Designing an antibody Fv against the copper chaperone CopZ

Our target is CopZ, a small bacterial protein that ferries copper ions. The site centres on an acidic helical turn, with strands on one side and a cysteine-bearing loop on the other.

Here is the target: MADKREILNVGGMSCEMCAKSVARALKTLDGVHHVKVELDDDLVEVDYDESKVELAALKKAVEEAGYDIV

And here is the starting antibody: VH: QVQLVQSGAEVKKPGASVKVSCRASGYTYTDYRVSWVRQAPGQGLEWMGWIIPNTGATDYSQKLQGRVTMTTDTSTNTVYMELRTLQSDDTAVYYCARVVALPGKGGFSILPMVWGQGTTVTVSS VL: DVVMTQSPLSLPVTLGQPASISCRSSQSRQDSDGYTSLNWFQQGPGQSPRRLIYKVSTRASGVPDRFSGSGSGTDFTLKISRVEAEDVGVYYCMQKVQSRRTFGGGTKVEIK

Predicted complex (target, then binder):
């Protein structure tokens, strides 16, 4: 119910498999609705329920997948 | 509609520094990487570096490392590019550019790139 | 460091005719799934640059469909199917390499 949209600056994504890995890591979190990766601009857009998942958890999931939050 | 508005033209002597500002106007709820690109008279585009306003993270071109510093003032939606130890070949138009988020179909944003109007910096003895 | 070489440096064209601009990268960044960061920019006389193409072939919002990009590996091409007077200007390719960007030297398109 408390939907929020965040756009993260993510470094280290050099391929479509990298983008899919980041998207999968984020979508595994309860409360994440949609993820879009824009590789050329190093951006990840996340639409999520902020009552279920916090921004810090989104960032941690990206980092645990092996990519940098810049 | 988001616009990037840069500070006015500057004339400097060799050895001086210049600090160019780039302010986002219009409505935006997100901060993205701001890139700086310069263009010497009659020459091509040269990437200088970028700054992430929210974190202050930067990366600079190898050529300019040590002479350039980019900073931000998030309270005014403004980034700054400072170039030190100016020489005549630093004479150029300096541009800022960033991606902005606009509403798109299907719930995802469209992410156009917006450029500032350019700032002419002239370095002459 | 990656060097981006454009050809030709100057391209006079007749209105309504096609134009083709080449960009060559000194280093390939295409991986096994085919992703390549290659952008095209246009700068009209006295104007700020604007992005035309990203990800080799994806047109940016508002860019007419007469502009198309193609290529892979180290060789990339921007085509204008029918040059219009407003297409006069200098065109630059650019490649992302990790966190840094490198522009090509530019190709000036003008009406003859």
């Amino acid at each position: 119910m408390a939907d929020k949209r965040e756009i993260l600056n993510v470094g280290g994504m050099s391929c479509e498999m990298c983008a899919k890995s980041v998207a999968r890591a984020l979508k595994t979190l309860d409360g994440v609705h949609h993820v879009k990766v824009e590789l050329d601009d190093d951006l990840v857009e996340v639409d999520y329920d902020e009552s279920k998942v916090e921004l810090a958890a989104l960032k941690k999931a990206v980092e645990e997948a092996g990519y940098d939050i810049v | 509609q988001v616009q990037l508005v840069q500070s006015g033209a500057e004339v400097k002597k060799p050895g001086a520094s210049v600090k160019v500002s780039c302010r986002a106007s219009g409505y935006t709820y997100t901060d993205y990487r701001v890139s700086w690109v310069r263009q010497a008279p009659g020459q091509g585009l040269e990437w200088m570096g970028w700054i992430i306003p929210n974190t202050g993270a930067t990366d600079y071109s190898q050529k300019l490392q040590g002479r350039v510093t980019m900073t931000t003032d998030t309270s005014t939606n403004t980034v700054y590019m400072e170039l030190r130890t100016l020489q005549s070949d630093d004479t150029a138009v300096y541009y800022c550019a960033r991606v902005v988020a606009l509403p798109g179909k299907g719930g995802f944003s469209i992410l156009p790139m917006v450029w500032g109007q350019g700032t002419t910096v002239t370095v002459s003895s | 460091d990656v060097v981006m070489t454009q050809s030709p440096l100057s391209l006079p064209v007749t209105l309504g005719q096609p134009a083709s601009i080449s960009c060559r990268s000194s280093q390939s960044r295409q991986d096994s799934d085919g992703y390549t960061s290659l952008n095209w920019f246009q700068q009209g006389p006295g104007q700020s640059p604007r992005r035309l193409i990203y990800k080799v072939s994806t047109r940016a919002s508002g860019v007419p469909d007469r502009f198309s990009g193609s290529g892979s590996g180290t060789d990339f091409t921007l085509k204008i199917s029918r040059v219009e007077a407003e297409d006069v200007g200098v065109y630059y390719c650019m490649q992302k390499v990790q966190s840094r960007r490198t522009f090509g030297g530019g190709t000036k398109v003008e009406i003859k």

Antibody residues are marked HC for heavy chain or LC for light chain, and numbered sequentially along each. Unmarked residues belong to CopZ. Every structure and binding outcome here is a computer prediction, with nothing measured.

At the start, HC Arg33, LC Arg51, LC Lys96 and LC Arg101 gather around the target's Asp40, Asp41 and Asp42. CDR-L1 reaches toward Cys15, while CDR-H3 lies along the strands. This design is our current lead.

We begin with LC arginine 29 to tyrosine, in CDR-L1, which is predicted to be harmless but no help. Neither side chain holds a contact with CopZ, which may be why trading a charge for a ring matters so little. Ties like this leave the current lead unchanged.

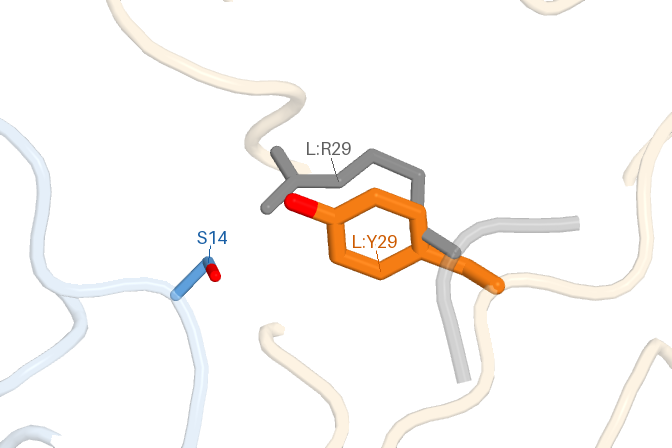
LC arginine 29 to tyrosine near Ser14, with the old side chain gray, the new one orange and the target blue. Throughout, dashed lines are the polar contacts of just the one model drawn; the text counts only contacts that most of the models share.

The next mutant combines HC phenylalanine 108 to methionine with LC serine 32 to aspartate, serine 37 to aspartate and tyrosine 54 to valine. It is far inferior by the score. HC Phe108 had rested against His34, Val35 and Lys36, and LC Tyr54 against Glu38 and Asp40. The mutant cannot be placed reliably. New negative charges near an acidic site are plausible culprits, but no edit is isolated.

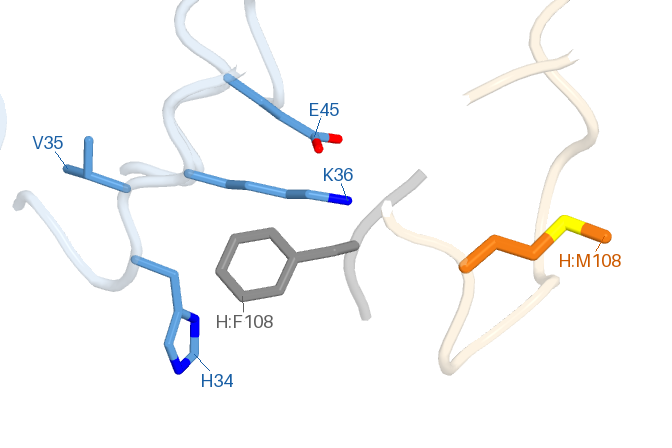
HC phenylalanine 108 to methionine, overlaid on the earlier pose beside His34, Val35 and Lys36.

LC lysine 55 to threonine, in CDR-L2, is predicted to weaken binding greatly. The lysine had hydrogen-bonded to Asp40 through its backbone, and now no trustworthy complex emerges. Threonine has that backbone too, so I suspect the lost charge or the new branching.

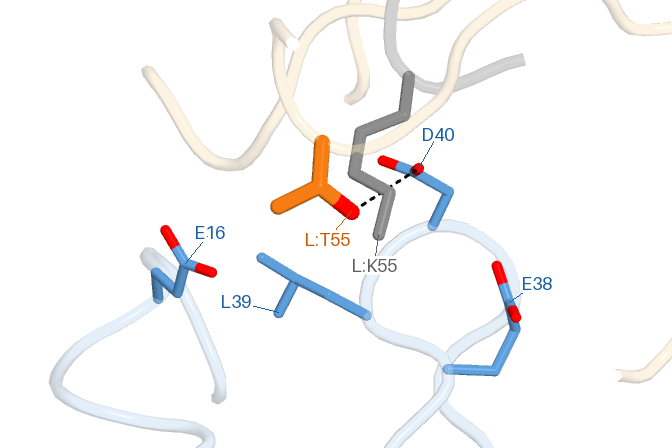
LC lysine 55 to threonine, with Glu16, Glu38 and Asp40.

LC leucine 38 to isoleucine, in CDR-L1, comes out level by the score. Both isomers only graze Asp40, and a few neighbouring hydrogen bonds change with no apparent net effect.

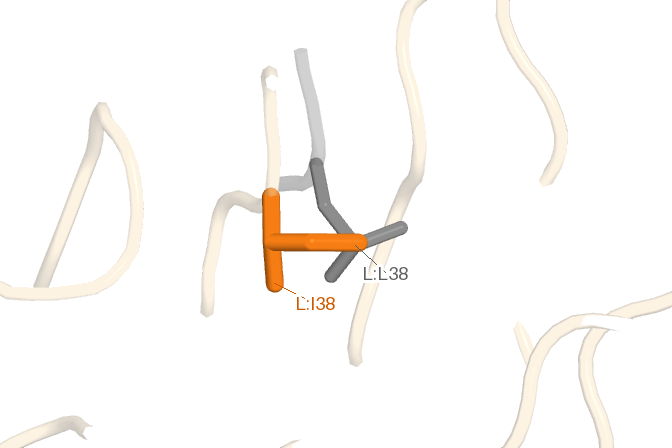
LC leucine 38 to isoleucine, with no target residue near enough to show.

In CDR-H3, pairing HC valine 99 to isoleucine with HC phenylalanine 108 to arginine is predicted to be neutral. Isoleucine covers Asp41 and Leu43 just as valine does. Arginine gives up Val35 and Lys36 but stays against His34 and adds a hydrogen bond there, perhaps an even trade.

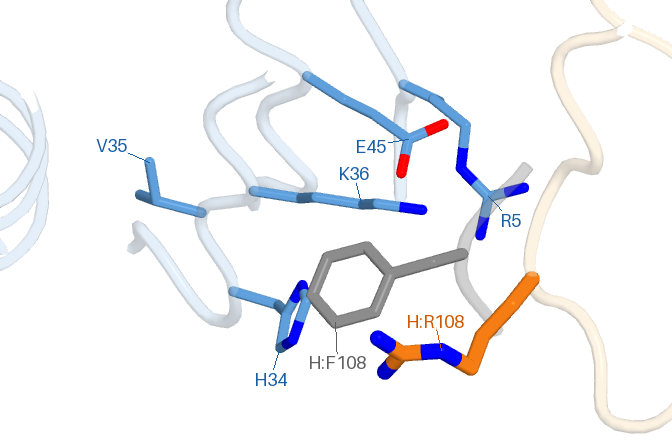
HC phenylalanine 108 to arginine, beside His34, Val35 and Lys36.

HC phenylalanine 108 to leucine, on its own, leaves predicted binding about the same. Leucine keeps His34 and Lys36 and exchanges Val35 for Glu45, so an aromatic ring seems optional here.

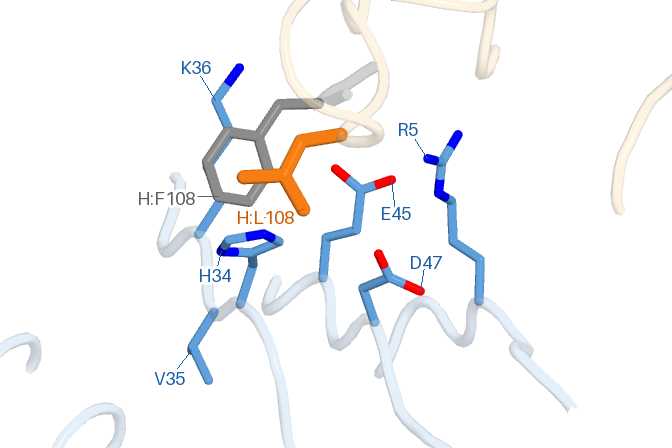
HC phenylalanine 108 to leucine, among His34, Lys36 and Glu45.

Now take HC isoleucine 52 to leucine, in CDR-H2, with LC asparagine 39 to glycine, in CDR-L1. The pair is predicted to be very harmful. The isoleucine had nestled against Asn9 and Val70, and the asparagine had hydrogen-bonded to Asp40. Glycine has no side chain to make that bond, but without a dependable structure, either edit could be responsible.

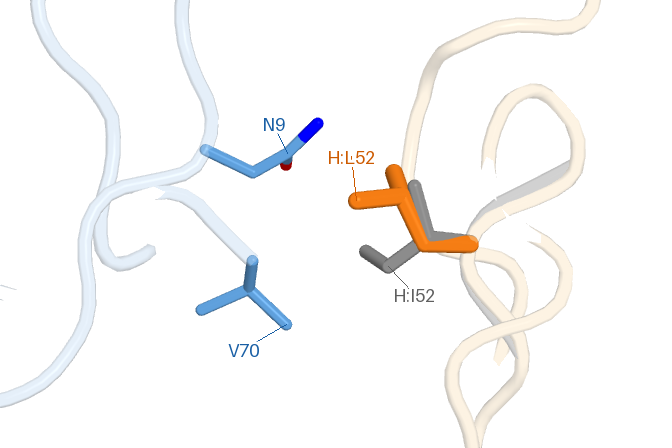
HC isoleucine 52 to leucine, superimposed on the earlier pose by Asn9 and Val70.

HC serine 109 to threonine, with LC tyrosine 54 to leucine in the framework, scores about even. Threonine loses serine's hydrogen bonds to Lys36 and Glu45, while leucine preserves the packing against Glu38 and Asp40. New links may compensate: the HC Leu102 backbone bonds to Arg5, and LC Lys55 pairs with Glu38.

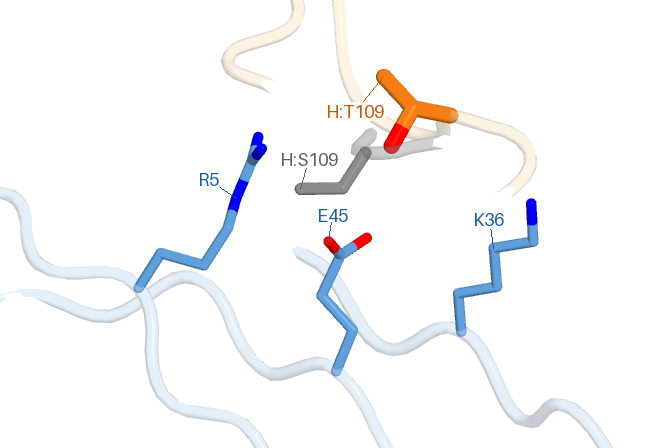
HC serine 109 to threonine, with Arg5, Lys36 and Glu45.

HC arginine 33 to tyrosine, in CDR-H1, plus HC isoleucine 52 to glycine, is predicted to be harmless, without a gain. A salt bridge to Asp42 disappears, but tyrosine lies against Asn9, Asp42 and Val70, apparently covering the surface that the isoleucine vacates.

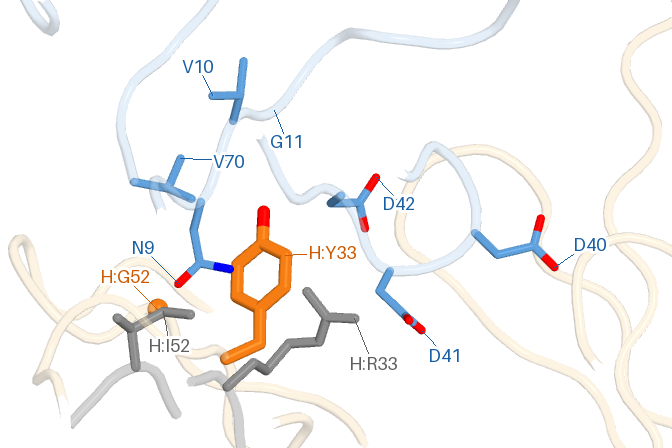
HC arginine 33 to tyrosine and isoleucine 52 to glycine, facing Asn9, Asp42 and Val70.

Another mutant joins HC arginine 33 to asparagine and leucine 111 to arginine with LC aspartate 33 to histidine and lysine 96 to methionine. Predicted binding falls sharply. HC Leu111 had touched Glu38, and LC Asp33 had bonded to the backbone of Glu16 and Met17. HC Arg33 and LC Lys96 had both formed salt bridges with Asp42. Removing those together may be costly, though we have no reliable complex to inspect.

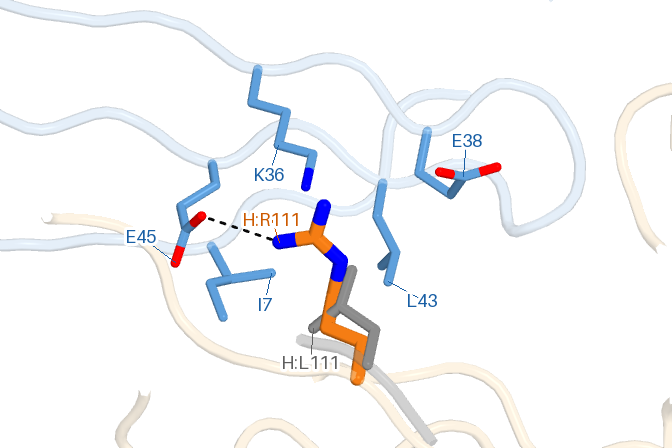
HC leucine 111 to arginine, near Lys36, Glu38 and Leu43.

HC tyrosine 32 to phenylalanine, in CDR-H1, is superior by the score and becomes the current lead. Either ring sits against Ile7, and elsewhere HC Phe108 picks up Glu45. Only a hydroxyl is removed, so a less polar ring probably suits this hydrophobic spot.

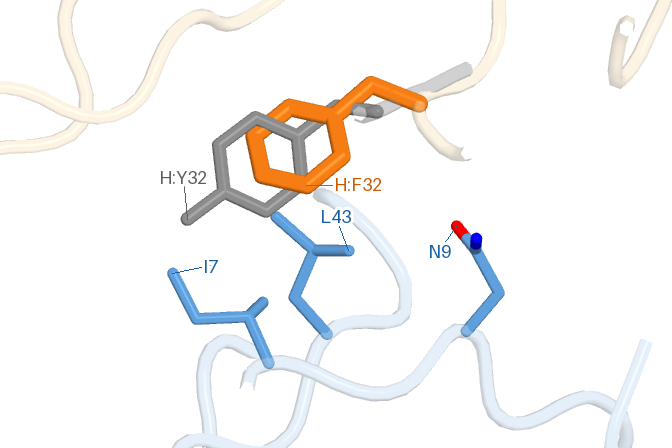
HC tyrosine 32 to phenylalanine, with Ile7, Asn9 and Leu43.

On that background come HC aspartate 31 to asparagine and LC aspartate 31 to histidine, each in its chain's first CDR. They are predicted to strengthen binding, and both are kept. HC Asn31 retains the backbone hydrogen bond to Asn9, while LC His31 settles against Ser14 and Cys15, which the aspartate only brushes in the previous design. Shedding negative charge near an acidic target may also help, but we cannot divide the credit.

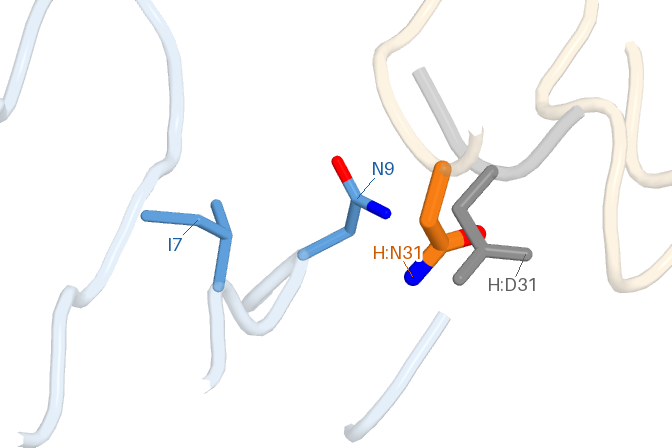
HC aspartate 31 to asparagine, beside Ile7 and Asn9.

Next we have HC tyrosine 29 to threonine, phenylalanine 108 to leucine and serine 109 to glutamate, with LC tyrosine 35 to leucine. This mutant is inferior by the score and is dropped. The antibody shifts, and HC Leu108 finds a broad patch including Ile7 and Leu43. However, HC Thr29 loses a faint touch on Arg5, and HC Glu109 loses serine's bonds to Arg5, Lys36 and Glu45. LC Leu35 gives up tyrosine's packing against Ser14, Cys15 and Leu39 and its bonds to Asp40. Those losses seem to outweigh the gains.

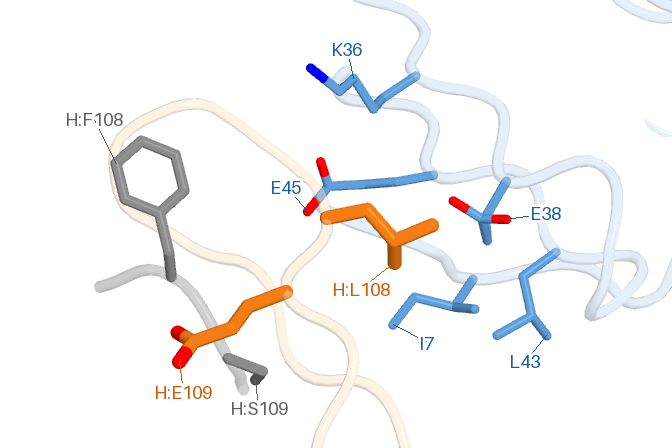
HC phenylalanine 108 to leucine and serine 109 to glutamate near Ile7, Lys36 and Glu45, with the old binder laid over the new pose.

Combining HC tyrosine 29 to arginine with LC aspartate 33 to leucine, tyrosine 54 to leucine and lysine 55 to tyrosine is predicted to be severely harmful. No convincing arrangement is found. Leucine cannot reproduce the hydrogen bonds of the LC Asp33 side chain, nor tyrosine the salt bridge that LC Lys55 makes with Glu16 in the current lead. Replacing that lysine alone was damaging, which makes it a suspect here.

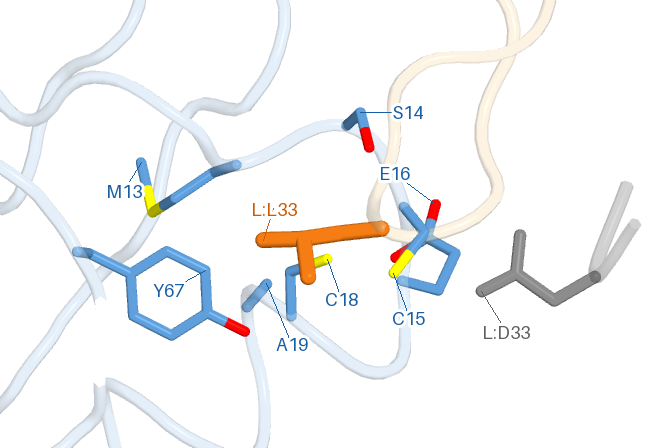
LC aspartate 33 to leucine, overlaid on the earlier pose near Ser14, Cys15 and Glu16.

Now consider HC lysine 105 to arginine and proline 112 to lysine, in CDR-H3, with LC tyrosine 54 to valine and, in CDR-L3, LC glutamine 98 to glycine. Together they are predicted to be helpful, and all are carried forward. Valine only skims Asp40, where tyrosine had packed, and the other positions make no lasting contact before or after. The contacts do not explain this gain.

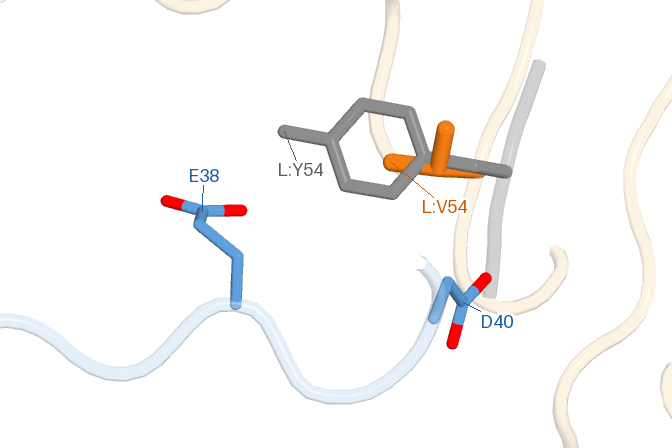
LC tyrosine 54 to valine, with Glu38 and Asp40.

That mutant is the best overall, far superior to the start by the score, though confidence in its modelled interface is moderate. It carries HC Asn31, Phe32, Arg105 and Lys112, with LC His31, Val54 and Gly98.

Here is its sequence: VH: QVQLVQSGAEVKKPGASVKVSCRASGYTYTNFRVSWVRQAPGQGLEWMGWIIPNTGATDYSQKLQGRVTMTTDTSTNTVYMELRTLQSDDTAVYYCARVVALPGRGGFSILKMVWGQGTTVTVSS VL: DVVMTQSPLSLPVTLGQPASISCRSSQSRQHSDGYTSLNWFQQGPGQSPRRLIVKVSTRASGVPDRFSGSGSGTDFTLKISRVEAEDVGVYYCMQKVGSRRTFGGGTKVEIK

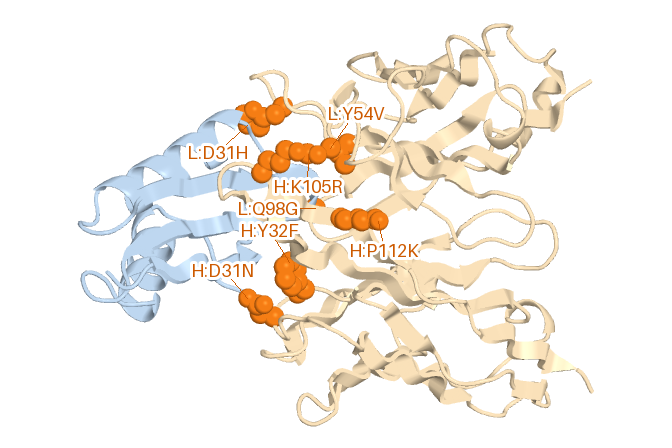
The whole final complex, with CopZ pale blue, the antibody pale orange and the changed side chains as orange spheres.

So what does CopZ want from a binder? The predictions favor positive side chains around Asp40, Asp41 and Asp42, supplied by HC Arg33 and LC Arg51, Lys55, Lys96 and Arg101. They favor keeping hydrogen-bonding partners too: LC Tyr35 and LC Asn39 for Asp40, and LC Asp33 for the backbone of Glu16 and Met17. Of these, only LC Lys55 is tested alone.

At Ile7, they prefer phenylalanine to tyrosine at HC position 32. They also favor replacing the aspartates at HC and LC position 31 with asparagine and histidine, at least as a pair. HC position 108 is forgiving, and LC position 54 needs no ring. They argue against replacing LC Lys55 and, more tentatively, against adding acidic side chains near the site or stripping several polar contacts at once.